The target was YhbS, a predicted N-acetyltransferase from Actinomycetes: MHASLTIRPCLPADAEYVVALKERTMRPDLERLGRWHAERSRTRVLAAFSIEHTRIIELDGEPVGSVSLRPTDEAWWLELFYLEPSTQGRGVGSAVLERLLAETDATGATVRLDVLQGSRARSLYERHGFVFDSEDEIDVFLVRRPAA

The starting binder was a 125-residue nanobody: EVQLVESGGGLVQPGGSLTLSCAASGFTIRNSGMAWYRQAPGKKRELVAGITSEGNAFYMDSVKGRFTISRDNAKNSVYLQMNSLRAEDTAVYYCATLGPLKDVLRPLGEYKYLWGQGTLVTVSS

The site spanned a target helix carrying Arg40, Thr43, Arg44 and Ala47, the strands and loop from Arg70 to Glu79, and an acidic stretch from Asp136 to Asp139. The binder's CDR1 lay by target Thr72, its CDR2 by target Ala47 and Ser50, and its long CDR3 reached all three parts of the site. Numbering is sequential along each chain and follows no antibody scheme. Every structure and outcome here was computed, and none was measured.

In the first trial, under Lys102Met in CDR3, predicted affinity fell sharply. The lysine had packed against target Trp77 and formed a salt bridge with Glu79, though it also sat near the positive charge of target Arg70. Methionine offers similar length without the charge. The variant could not be placed reliably, so it was unclear whether the lost charge or the fit of the new side chain was responsible. The starting design remained the incumbent, the best so far and the base for the next mutation.

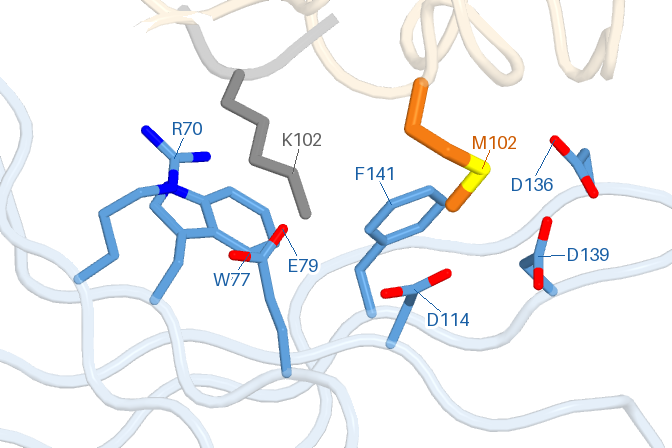
Lys102Met laid onto the incumbent's pose, with the old side chain gray, the new one orange, and target residues including Arg70, Trp77 and Glu79 blue. Dashes in these pictures mark polar contacts in a single prediction; only those that persist from model to model count as bonds in the text.

Judged against the incumbent, Lys112Gly in CDR3 gave diminished predicted binding. This lysine had formed salt bridges with target Asp136 and Glu137. Glycine has nothing to offer those carboxylates, and the lost charge pairing probably accounted for the decline.

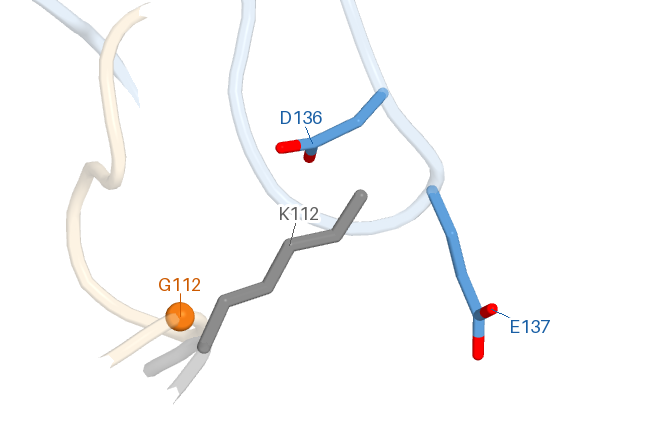
Lys112Gly, shown with target Asp136 and Glu137.

Next came Lys102Thr versus the incumbent: the variant was predicted to bind far more weakly. Threonine is short and branches close to the backbone, so it may have fitted awkwardly where lysine had extended toward target Trp77 and Glu79. There was no trustworthy pose to check that against, and the mutation was dropped.

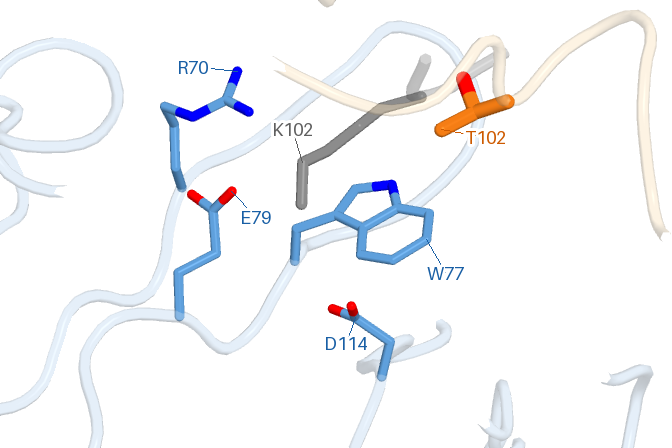
Lys102Thr laid onto the incumbent's pose, with target Arg70, Trp77, Glu79 and Asp114.

Once Tyr113Gly was introduced in CDR3, the nanobody became a weaker binder in the model. The ring had rested against target Arg40 and Arg44, whose flat, charged ends suit an aromatic partner. Glycine removed that surface and may also have loosened the base of the loop. The tyrosine stayed.

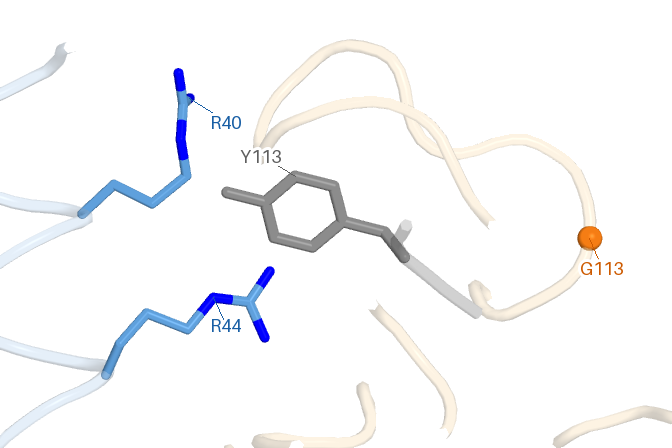
Tyr113Gly laid onto the incumbent's pose, with target Arg40 and Arg44.

The short version for Glu54Asp in CDR2 was that binding was predicted to worsen. The glutamate had packed against target Ser50 and hydrogen-bonded to it, despite the like charge of target Glu52 nearby. Aspartate is one methylene shorter, so it plausibly kept the repulsion while reaching the serine less well.

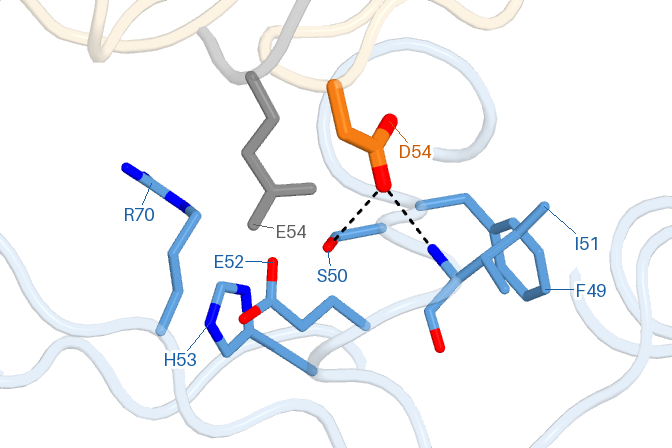
Glu54Asp, shown with target Phe49 through His53 and Arg70.

Asn56Tyr, also in CDR2, was expected to weaken the complex. The asparagine had only grazed target Ile51, so there was little contact to lose. A large ring might have crowded this edge of the interface, but the contacts did not explain the result. The starting design was still the incumbent.

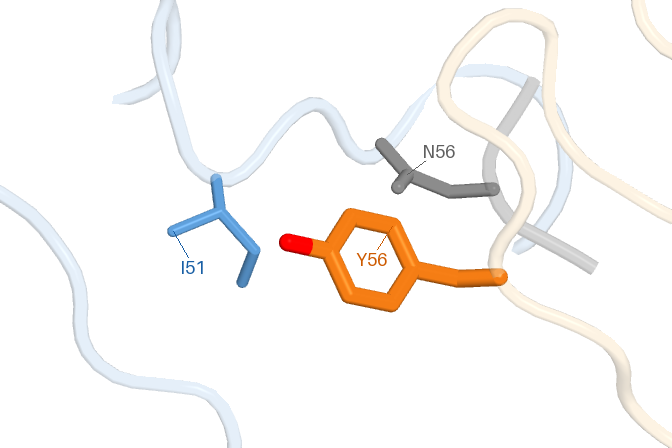
Asn56Tyr, shown with target Ile51.

Under Leu98Tyr in CDR3, computed affinity dropped steeply. The leucine had sat against Thr43 and Ala47 on the target helix, where small side chains let a binder approach closely. Tyrosine is longer, stiffer and polar at its tip, and probably did not fit that space. Leucine was retained.

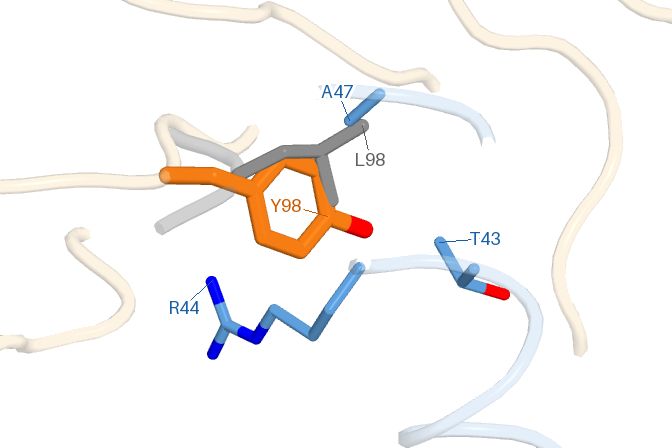
Leu98Tyr laid onto the incumbent's pose, with target Thr43, Arg44 and Ala47.

Judged against the incumbent, Asn31Tyr + Asp103Ser conferred improved predicted binding. In CDR1, the asparagine had packed against target Thr72 and made a backbone hydrogen bond to Arg70. The tyrosine lay across both Thr72 and Asp73 of the target and hydrogen-bonded to the side chain and backbone of Asp73. In CDR3, Asp103 had lacked a steady partner, while the serine brushed target Glu74 and Trp77. The binder's neighbouring Val104 also gained a backbone hydrogen bond to target Glu74 and packing against target Arg112.

Broader coverage of this acidic loop could have helped, as could removing a negative charge near it, but the trial did not separate the two. Both mutations were carried forward in the new incumbent.

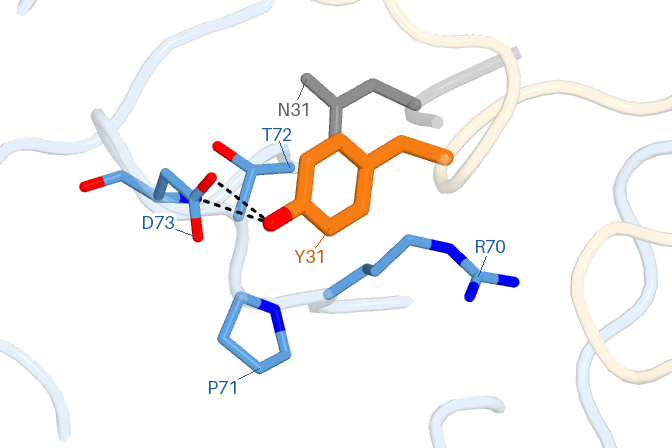
Asn31Tyr, shown with target Arg70, Pro71, Thr72 and Asp73.

Then came Val104Tyr + Tyr113Trp versus that incumbent: the variant was modelled to bind much more weakly. Both mutations enlarged CDR3 residues already in contact, the valine with target Glu74 and Arg112, and the tyrosine with target Arg40 and Arg44. Crowding at either place was plausible, but neither mutation could be singled out, and both were discarded.

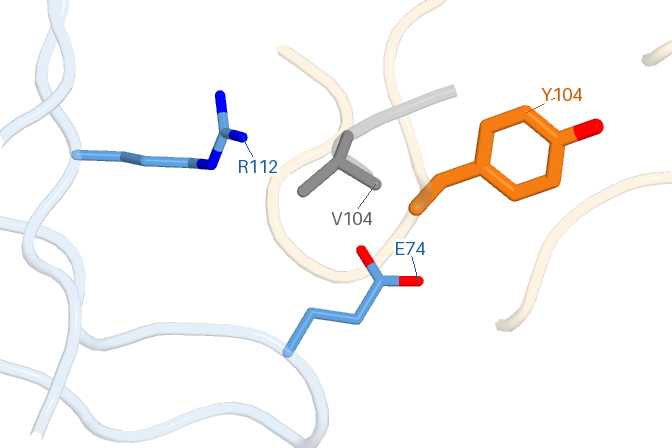
Val104Tyr laid onto the incumbent's pose, with target Glu74 and Arg112.

Once Glu54Ala + Tyr111Gly was introduced, the nanobody became a far weaker predicted binder. In the incumbent, Glu54 hydrogen-bonded to target Ser50 and the backbone of Ile51. Tyr111 in CDR3 hydrogen-bonded to target Lys22 and nestled among target Leu30, Leu116 and Ile138. The pair stripped away polar groups and a hydrophobic anchor together, and either loss could have mattered.

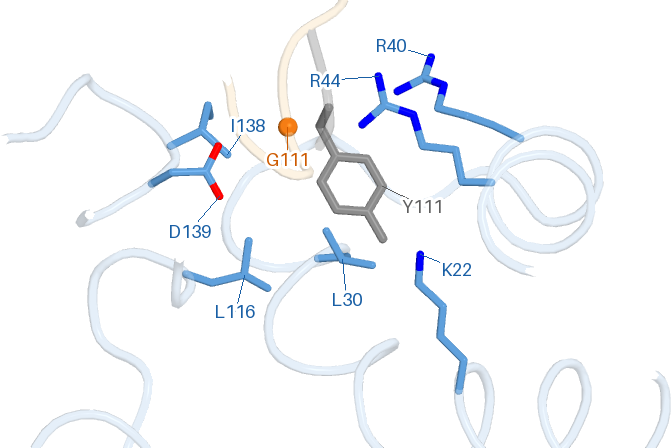
Tyr111Gly, shown with target residues including Lys22, Leu30, Leu116 and Ile138.

For Thr52Ile + Tyr111Leu, the prediction in short was much worse binding. Thr52 in CDR2 had packed against target Ala47, where isoleucine would add bulk. Leucine kept binder position 111 hydrophobic but lacked the ring and the hydroxyl for target Lys22. Two large setbacks involving Tyr111 suggested that it mattered, though it had been changed alongside another residue each time. The incumbent stood.

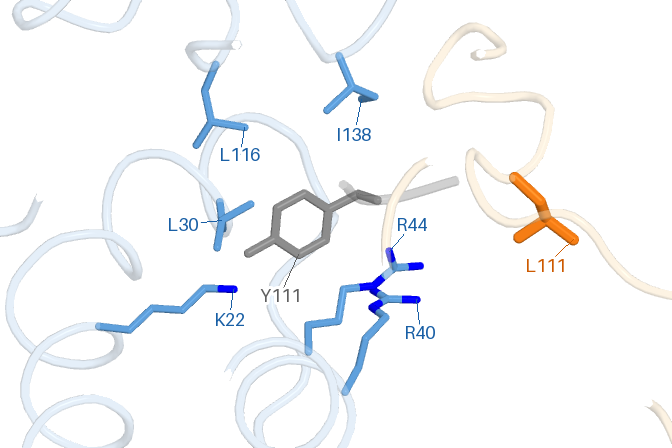
Tyr111Leu laid onto the incumbent's pose, with target residues including Lys22, Leu30, Leu116 and Ile138.

Lys102Gly was expected to strengthen the complex greatly, and the variant became the incumbent. The lysine had lain against target Arg70, Thr72 and Trp77, pairing with Glu79 at the price of approaching Arg70's like charge. Glycine merely skimmed target Glu74, and binder Val104 lost its hydrogen bond and packing. In exchange, binder Pro100 settled against target Trp77, and binder Tyr31 and Leu98 gained backbone hydrogen bonds to target Arg70 and Arg44, respectively.

The salt bridge was evidently dispensable here. Since methionine and threonine had also removed the charge and fared badly, relief of repulsion seemed an incomplete explanation. More likely, having no side chain let the loop reseat. Those earlier variants lacked Asn31Tyr + Asp103Ser, however, so the background may have contributed too.

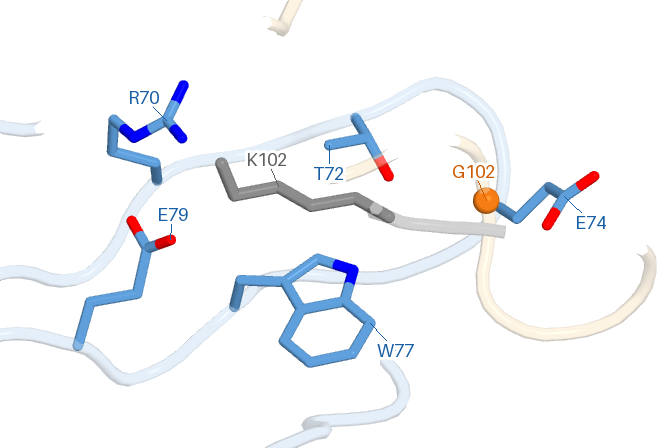
Lys102Gly, shown with target Arg70, Thr72, Glu74, Trp77 and Glu79.

Under Leu108Trp in CDR3, predicted affinity went down. Leucine and tryptophan each made only glancing contact with target Phe141, so the larger ring bought no new packing. The contacts offered no clear reason for the decline, and the leucine was kept.

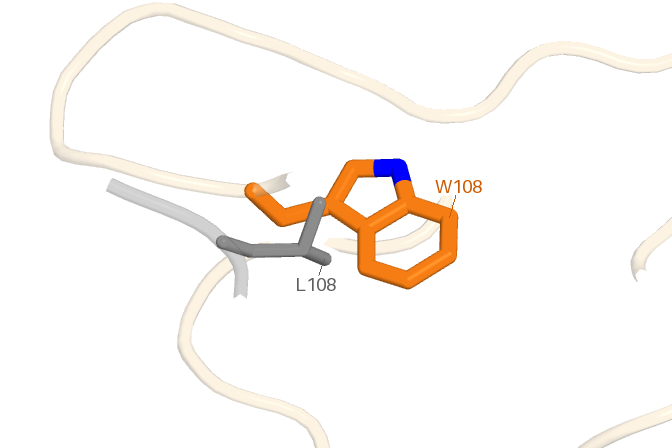
Leu108Trp, with no target residue close enough to be drawn.

Judged against the incumbent, Val104Gly improved computed binding and was carried forward. By then the valine was only brushing target Glu74, whereas glycine restored the backbone hydrogen bond to it. Binder Pro100 gained packing against target Thr72, and binder Ser103 gained a backbone hydrogen bond to target Asp73, although binder Tyr31 lost its bond to that aspartate's side chain. Added flexibility probably let the CDR3 backbone follow the target loop more closely. That reading also fitted the poor showing of the pair that put tyrosine here.

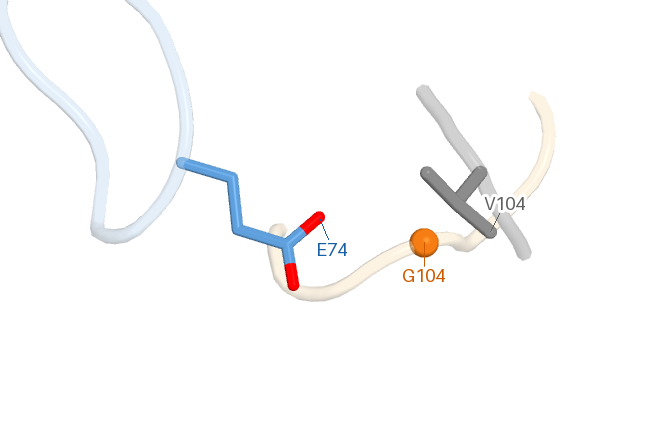
Val104Gly, shown with target Glu74.

As for Glu110Lys in CDR3 versus the incumbent, the variant was predicted to bind far less tightly. The glutamate had formed a salt bridge with target Lys22 and packed against Leu116, while its backbone hydrogen-bonded to target Arg44 and Asp139. Reversing the charge would set one lysine against another, presumably disturbing those backbone bonds as well. The mutation was not kept.

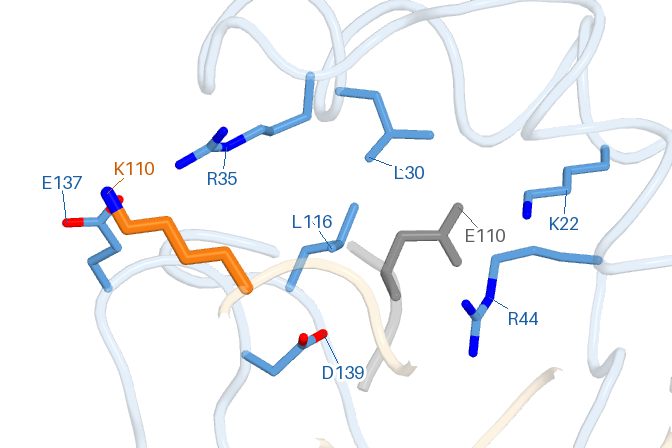
Glu110Lys laid onto the incumbent's pose, with target residues including Lys22, Arg44, Leu116 and Asp139.

The best design overall carried Asn31Tyr + Lys102Gly + Asp103Ser + Val104Gly. It had a confidently modelled interface and was predicted to bind far better than the start.

Its sequence was: EVQLVESGGGLVQPGGSLTLSCAASGFTIRYSGMAWYRQAPGKKRELVAGITSEGNAFYMDSVKGRFTISRDNAKNSVYLQMNSLRAEDTAVYYCATLGPLGSGLRPLGEYKYLWGQGTLVTVSS

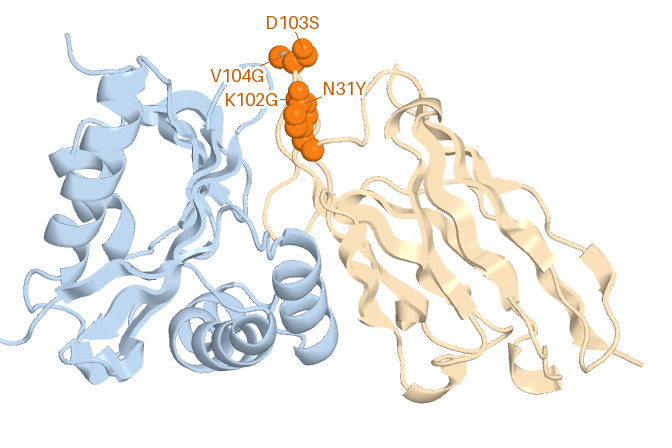
The whole final complex, with the target pale blue, the binder pale orange, and the side chains that differ from the start as orange spheres.

Against this target, the predictions favored a CDR3 with two different halves. Beside the target loop from Thr72 to Glu74, they favored small binder residues, Gly102, Ser103 and Gly104, with the last two making backbone hydrogen bonds and Pro100 packing against target Thr72 and Trp77. Binder Tyr31 covered the same loop from CDR1, though it was tested only together with Ser103. Farther along CDR3, they favored matched charges and aromatic rings: Glu110 for target Lys22, Lys112 for target Asp136, Tyr113 near the target helix, and probably Tyr111, which ended up against target Arg35 and Ile138.

Elsewhere, the preferred binder kept a moderately sized aliphatic Leu98 against the helix and the full reach of Glu54 toward target Ser50. Its Leu47 and Phe58 also packed on the helix but were never varied. The predictions argued against reversing the charge at binder position 110, stripping the side chain from 112 or 113, placing methionine or threonine at 102, and adding large rings at 56, 98 or 108.